# Substitutions in an antibody Fv against restriction endonuclease subunit S

Target, bacterial restriction endonuclease subunit S (residues unprefixed): MNVENDWEQRKLGELVGIYDGVHQTPDYQDSGIMFLSVENIATLKSEKYISEAAFERDYKVYPEKGDILMTRIGDVGTTNVVETAEKVAFYVSLALLKPNGIDSYFLSNAMKTNPFLKGLRERTLVTAIPQKINKDEIGKIDIFITNNDEEQKKIGAYFHNLDNLITLHQRQHKLHLNMLL

Starting Fv (heavy chain H: and light chain L:, each numbered sequentially): VH: DVQLQESGPSLVKPSQTLSLTCSVTGDSDTDKIWSWIRKFPGNRLEYMGYVWTEDDYNYNPSLKSRISITRDTSKNQYYLDLNSVTTEDTATYYCANTNRLYWGQGTLVTVSA VL: DIVLTQSPATLSVTPGNSVSLSCRASQSVGDYLHWYQQKSHESPRLLIKYASTLVSGIPSRFSGSGSGTDFTLSINSVETEDFGMYFCQQNSGNTLTFGGGTKLEIK

Predicted structure:
Amino acid sequence: MNVENDWEQRKLGELVGIYDGVHQTPDYQDSGIMFLSVENIATLKSEKYISEAAFERDYKVYPEKGDILMTRIGDVGTTNVVETAEKVAFYVSLALLKPNGIDSYFLSNAMKTNPFLKGLRERTLVTAIPQKINKDEIGKIDIFITNNDEEQKKIGAYFHNLDNLITLHQRQHKLHLNMLL
Amino acid sequence: DVQLQESGPSLVKPSQTLSLTCSVTGDSDTDKIWSWIRKFPGNRLEYMGYVWTEDDYNYNPSLKSRISITRDTSKNQYYLDLNSVTTEDTATYYCANTNRLYWGQGTLVTVSA
Amino acid sequence: DIVLTQSPATLSVTPGNSVSLSCRASQSVGDYLHWYQQKSHESPRLLIKYASTLVSGIPSRFSGSGSGTDFTLSINSVETEDFGMYFCQQNSGNTLTFGGGTKLEIK
């Protein structure tokens, strides 16, 4: 069992394609394609929509199931894995990461490690409020990964299940608080 | 490499609008985020603001009624407009993106009758 | 706004000696505090990010420490090229502010 030989340092840009959203506020509609921005990173839900025509015009590359969205503003580097098959649009305040041959939940968790977050912070703009990272810097961040596909899947599944348990606990806590009020 | 150059008038009369351009050359991605900062006589530095998108910008509250920061992405240029200047607006004006070790070279603007 | 107070305003030093420059914040900035050097007739240059991270290409005689409200820039064995202005800057609050600066000059 030679786990140390399977782990290596890579550039994030070698593992994902990196894309941004639209650079201008779109014309919002009452329904249509859901439009995500930085405030929606935790849930990937929004009450803002754009027309299908605007989506087809502006999004040649768009979030698909298994992709990762990452915040580029504020609490830079917050990630979430896209789990819906429905089309969604997104603002430039989010980066779209399309994994290439790597487990999405494994990668999303590797992007929460201290070494990754240190490399991320070193590439943020110090003359911006809130914090920001340029798209071209994201791919240059060092990340440690295992090349063992089964280990990736096991680690990814472990953290995905943990996230689900935390979400259920938060819902139960919220419901309990509502009953006391 | 990305290069920064501030340009504009060196002398502006009181009550006029100060207009400066930051020209960015070299390879840059879709991120066109630049800050404006000024240095007064006596070495005090003041952050003026930035613009990224129509919805993502920030102006120093002390300047909010007088300042506008805009961009022309087709020219890779960023503009500072400061209205109703007084002699207290005399400063060296910089554009900056500090992922590099330094700011642009700066341009001295004197506000004088 | 978060006020950054630098002290001393002027520090005279003989080359070869070590110095420490102080920056104090009016409220906590965590480690979102950065240090710049500006020599005469030059643009400011970033020395230290996030209180203690030395910027690539900056000599190792520069170091930073502190968190929250009290921060220090240290220069071990000052060289003649180090004389000039030093500024701290924070970007943790709703506005970005600079300290008033410390002038490092030859004794």

All structures, and all judgments of whether binding rose, fell or held, came from computation rather than measurement.

## 1. H:T53L, L:Y32L and L:N91S

In the starting design, the first reference, H:Thr53 lay against His23 and hydrogen-bonded to Tyr91, while L:Tyr32 rested on Gln131. L:Asn91 bonded to the backbone of Val126 and Ala128. The variant ranked far lower. It could not be placed reliably on the target, so its contacts offered no explanation.

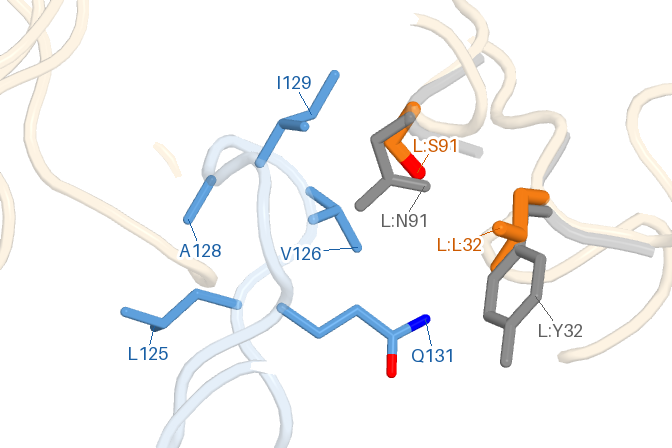
L:N91S and L:Y32L near Val126, Ala128 and Gln131, with old side chains gray, new ones orange and target residues blue. Throughout, dashed lines are the polar contacts of just the one model drawn; the description keeps to bonds found in a majority of the models.

## 2. H:D29I, H:T30I and L:N91S

H:Asp29 sat near the like-charged Asp136, H:Thr30 grazed His23, and L:Asn91 held the target backbone. The predicted effect was negative. H:Ile29 found no stable partner and H:Ile30 leaned on His23, while L:Ser91 only brushed Val126. Serine was probably too short to replace the amide's bonds, although the substitutions were not separated.

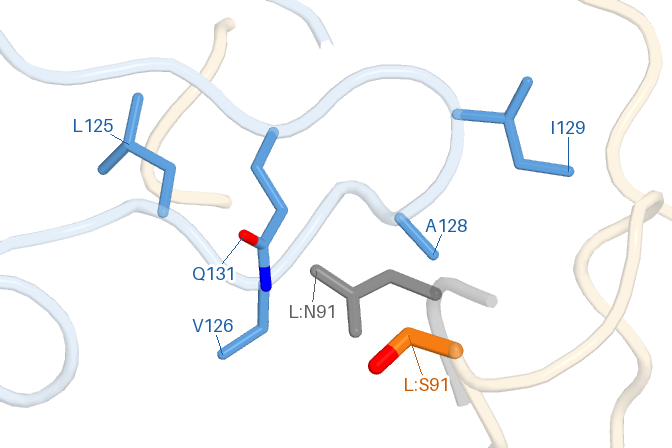
L:N91S beside Leu125, Val126, Ala128, Ile129 and Gln131.

## 3. H:K32D and H:T98P

H:Lys32 in CDR-H1 had no persistent contact, and H:Thr98 in CDR-H3 lay against Thr127. The modelled interaction got stronger, and this variant became the reference. H:Asp32 hydrogen-bonded to Asn134, and H:Pro98 kept the Thr127 contact. Neighboring H:Asn99 gained bonds to the backbone of Thr124 and Val126, though two bonds elsewhere were lost. Proline may have stiffened the loop in a useful shape, but either substitution could have supplied the gain.

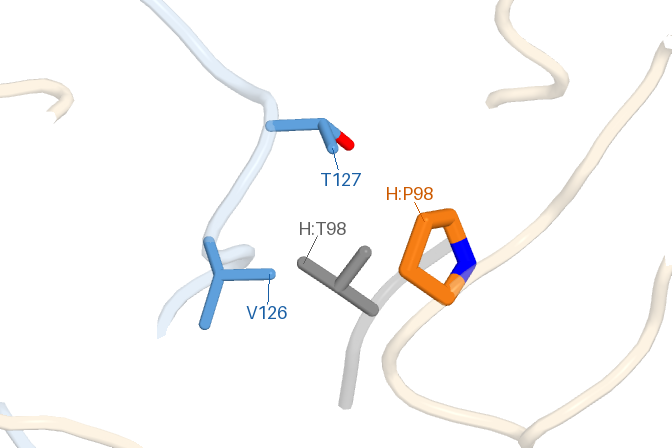
H:T98P next to Val126 and Thr127.

## 4. H:T30D, H:R100K and L:V55L

H:Arg100 formed a salt bridge with Asp136, whereas H:Thr30 and L:Val55 made no lasting contact. The variant ranked higher, and all three substitutions were carried forward. H:Lys100 preserved the bridge, H:Asp30 skimmed His23, and L:Leu55 stayed off the target. In CDR-H2, H:Asp55 gained a bond to Tyr91 and H:Asp56 met Ile73, so the benefit may have been indirect.

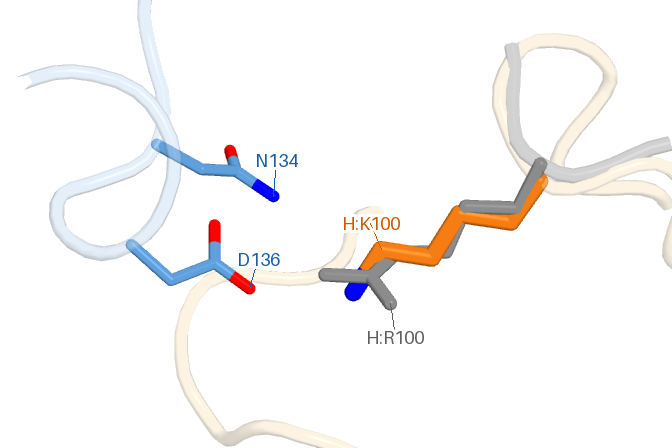
H:R100K with Asn134 and Asp136.

## 5. H:D30T

This substitution restored threonine where H:Asp30 had lightly touched His23. Predicted affinity was essentially unchanged, and the reference stayed. Threonine made the same glancing contact, suggesting that position 30 had contributed little to the previous gain. The bridge from H:Lys100 to Asp136 also disappeared without evident cost.

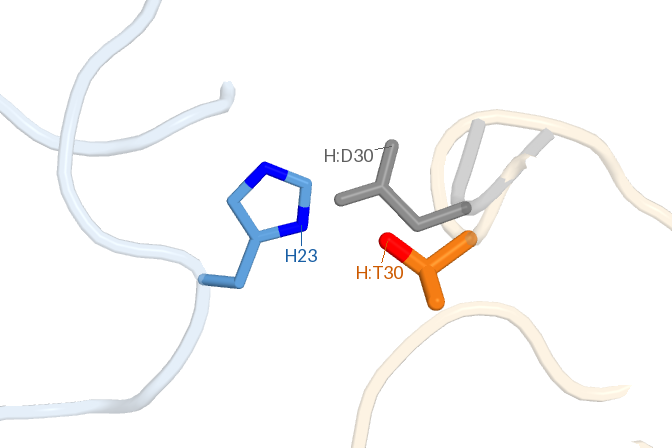
H:D30T beside His23.

## 6. H:N99I and L:G93L

H:Asn99 bonded to the backbone of Thr124 and Val126, and L:Gly93 just reached Ile129. Together the substitutions were expected to reduce affinity sharply. H:Ile99 settled against Leu125 and Asn134 without those bonds, and L:Leu93 found no partner. A hydrocarbon side chain cannot satisfy backbone polar groups, which plausibly hurt, though losing glycine's flexibility may also have mattered.

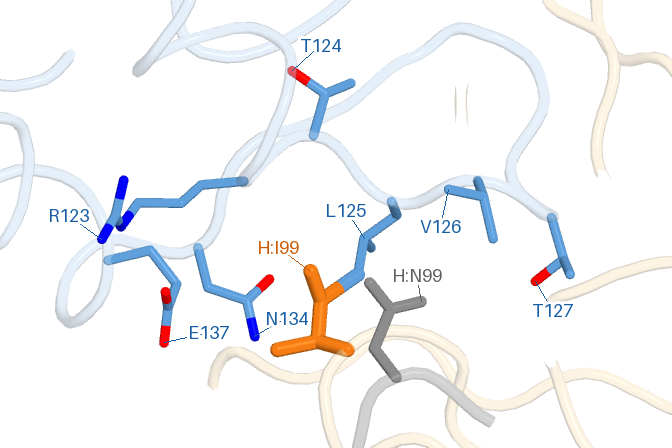
H:N99I beside the stretch from Arg123 to Thr127, with Asn134 and Glu137.

## 7. L:D31R

L:Asp31 in CDR-L1 formed a salt bridge with Arg121. With its charge reversed, the variant ranked about level and was not kept. L:Arg31 paired with Glu122 instead, while approaching the like-charged Lys118. Because this patch presented both charges, one bridge apparently substituted for the other.

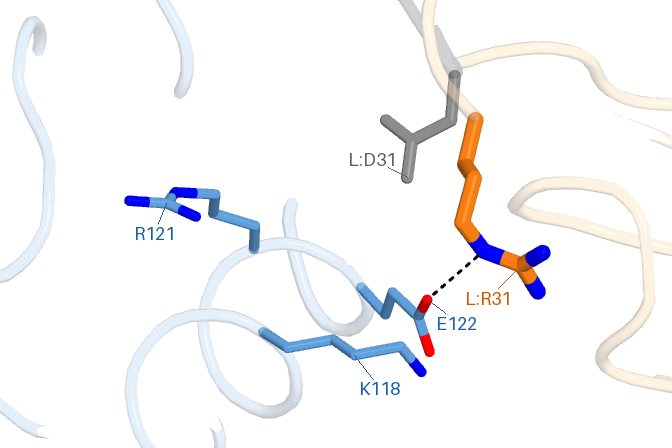
L:D31R among Lys118, Arg121 and Glu122.

## 8. H:N99D and L:Y50R

H:Asn99 gripped the backbone at Thr124 and Val126, while L:Tyr50 covered Arg121 and Glu122 and bonded to Thr124. The modelled interaction got weaker. H:Asp99 shifted its backbone bonds to Val126, Thr127 and Ala128, and L:Arg50 touched only Val126. Burying a carboxylate, or bringing a positive charge toward Arg121, could have outweighed the new bonds.

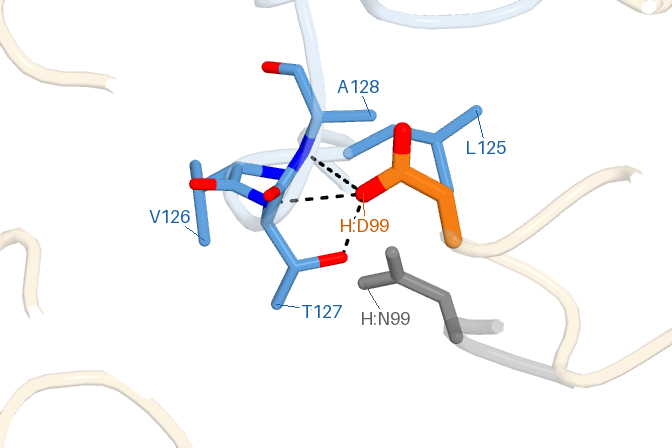
H:N99D by Leu125, Val126, Thr127 and Ala128, with the old binder laid onto the new pose.

## 9. L:N91V

L:Asn91 in CDR-L3 bonded to the backbone of Leu125, Val126 and Ala128 and nestled against Val126 and Ile129. The predicted effect of this lone substitution was strongly negative. Valine made only marginal contact with Val126, Thr127 and Ile129. Despite its hydrophobic neighbors, the site seemed to need an amide able to reach the main chain, consistent with both serine variants ranking lower.

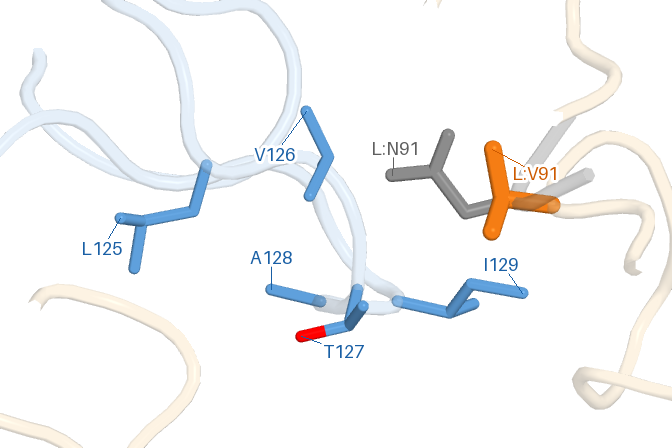
L:N91V against the loop from Leu125 to Ile129.

## 10. L:Y50T

L:Tyr50 in CDR-L2 lay across Arg121 and Glu122 and bonded to both the side chain and backbone of Thr124. Threonine was expected to enhance affinity, and it entered the reference. It retained the Arg121 and Glu122 contacts but gave up the Thr124 bonds. Meanwhile H:Ser35 closed on Thr127, H:Pro98 reached Val126, and the backbone of L:Asn91 bonded to Gln131. Removing the ring may have let the target loop seat more snugly between the chains.

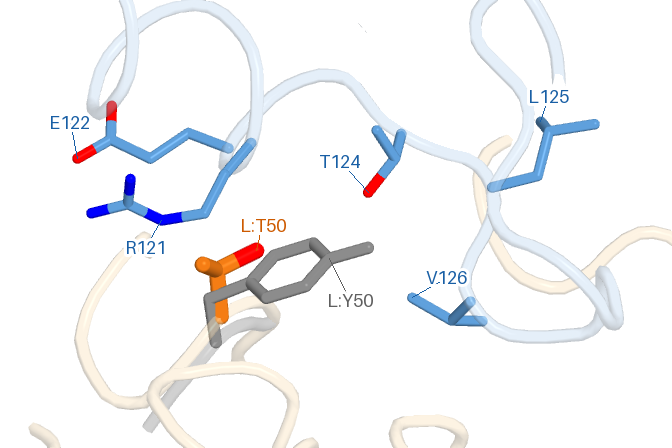
L:Y50T with Arg121, Glu122, Thr124, Leu125 and Val126.

## 11. H:D55K and L:S92L

H:Asp55 hydrogen-bonded to Thr25 and Tyr91, and L:Ser92 grazed Gln131. The variant ranked much lower. The pose shifted, H:Ser35 lost Thr127, and L:Leu92 had no stable contact. H:Lys55 remained against Tyr91 but left Thr25 and approached Lys48. Trading a hydrogen-bond acceptor for a repelled positive charge was a likely cause, though it was not tested alone.

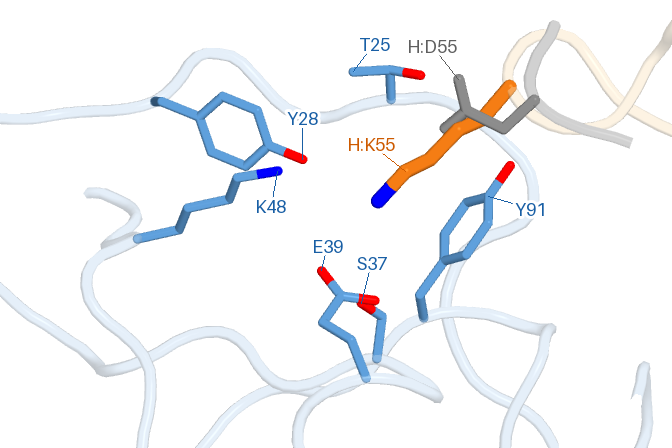
H:D55K near Thr25, Lys48 and Tyr91.

## 12. H:D32K, H:K100R and L:T50Y

These substitutions restored three starting residues. H:Asp32 had bonded to Asn134, H:Lys100 had no steady partner by this stage, and L:Thr50 had rested on Arg121 and Glu122. The modelled interaction became far weaker. H:Lys32 bridged to Asp136, L:Tyr50 bonded to Thr124 and Gln131, and H:Arg100 stayed unengaged. However, H:Asp31 lost its hold on Lys132, Asn134 and Lys135. That loss, along with the returning bulk at L:50, may have outweighed the added bonds.

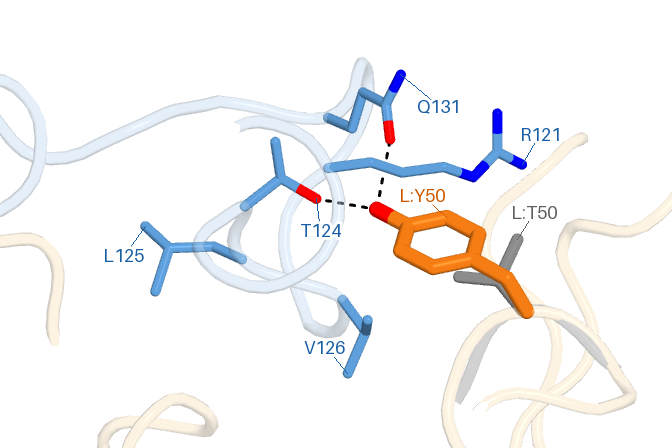
L:T50Y near Arg121, Thr124, Val126 and Gln131, with the old binder laid onto the new pose.

## 13. H:P98L, L:T53G and L:G93N

H:Pro98 sat against Val126 and Thr127, while L:Thr53 and L:Gly93 only skimmed Glu122 and Ile129, respectively. The combination was expected to reduce affinity greatly. The binder shifted, and H:Leu98 moved onto Ala128, bonding to Thr127 through its backbone. Neither new light-chain residue engaged the target, and H:Asp31 lost Asn134. Each substitution involved proline or glycine, so altered loop geometry was a reasonable suspect.

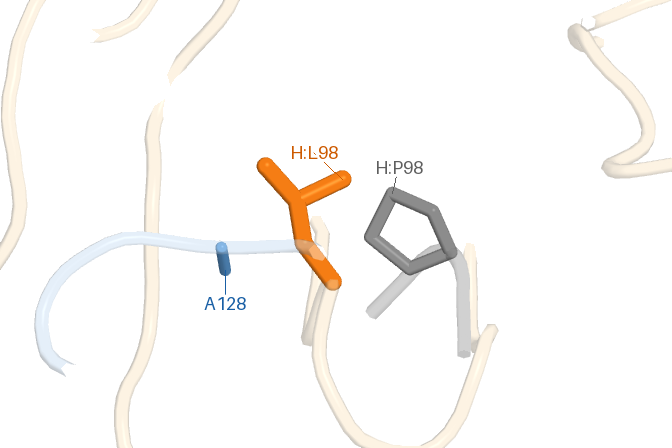
H:P98L beside Ala128, with the old binder laid onto the new pose.

## 14. H:D31N

H:Asp31 formed a salt bridge with Arg72, touched Asn134, and made backbone-mediated bonds with Lys132 and Lys135, despite lying near Asp20. The variant ranked far below the reference. Asparagine kept only a hydrogen bond to Arg72. Since the two side chains are nearly the same size, the negative charge was probably what anchored this network.

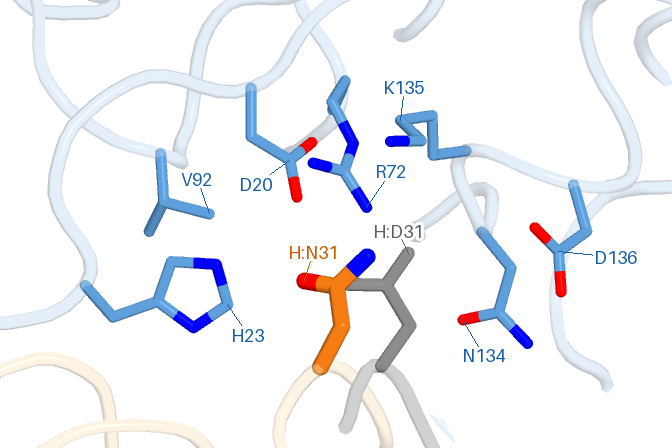
H:D31N among Asp20, Arg72, Asn134 and Lys135.

## The resulting design

Variant 10 was the best overall, ranking far above the start with a confidently predicted interface. It carried H:T30D, H:K32D, H:T98P, H:R100K, L:V55L and L:Y50T.

Final Fv: VH: DVQLQESGPSLVKPSQTLSLTCSVTGDSDDDDIWSWIRKFPGNRLEYMGYVWTEDDYNYNPSLKSRISITRDTSKNQYYLDLNSVTTEDTATYYCANPNKLYWGQGTLVTVSA VL: DIVLTQSPATLSVTPGNSVSLSCRASQSVGDYLHWYQQKSHESPRLLIKTASTLLSGIPSRFSGSGSGTDFTLSINSVETEDFGMYFCQQNSGNTLTFGGGTKLEIK

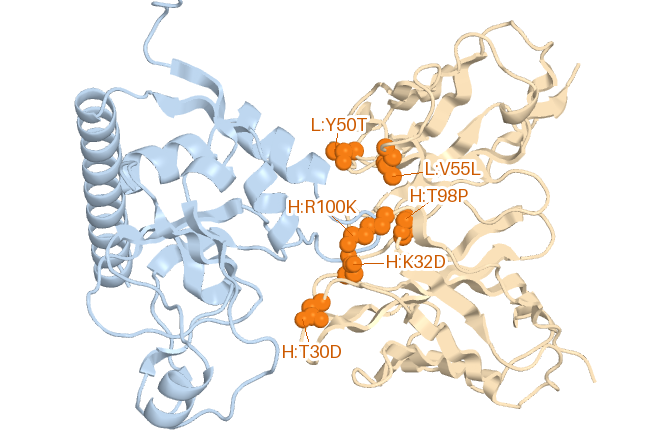
The final complex, with the target pale blue, the binder pale orange and side chains that differ from the start as orange spheres.

## What this target wants

The predictions favored a binder that clasped the loop from Thr124 to Ile129, with amides at L:91 and H:99 bonding to its backbone and nonpolar surfaces surrounding Val126 and Ile129. They also favored a carboxylate at H:31 facing Arg72, and a small side chain, threonine, at L:50. Single substitutions supported L:Asn91, H:Asp31 and L:Thr50 directly. Support for H:Asn99, for proline at H:98, and for aspartates at H:32 and H:55 came only from combined changes. H:Trp52 supplied aromatic packing against Ile73, Val92 and Lys132 but was never varied.

The models tolerated aspartate or threonine at H:30 and either charge at L:31. They argued against replacing the backbone-binding amides with hydrophobic residues, neutralizing H:31 or putting bulk at L:50, and more tentatively against placing a positive charge near Lys48. New salt bridges or hydrogen bonds did not guarantee higher predicted affinity when the established anchors were disturbed.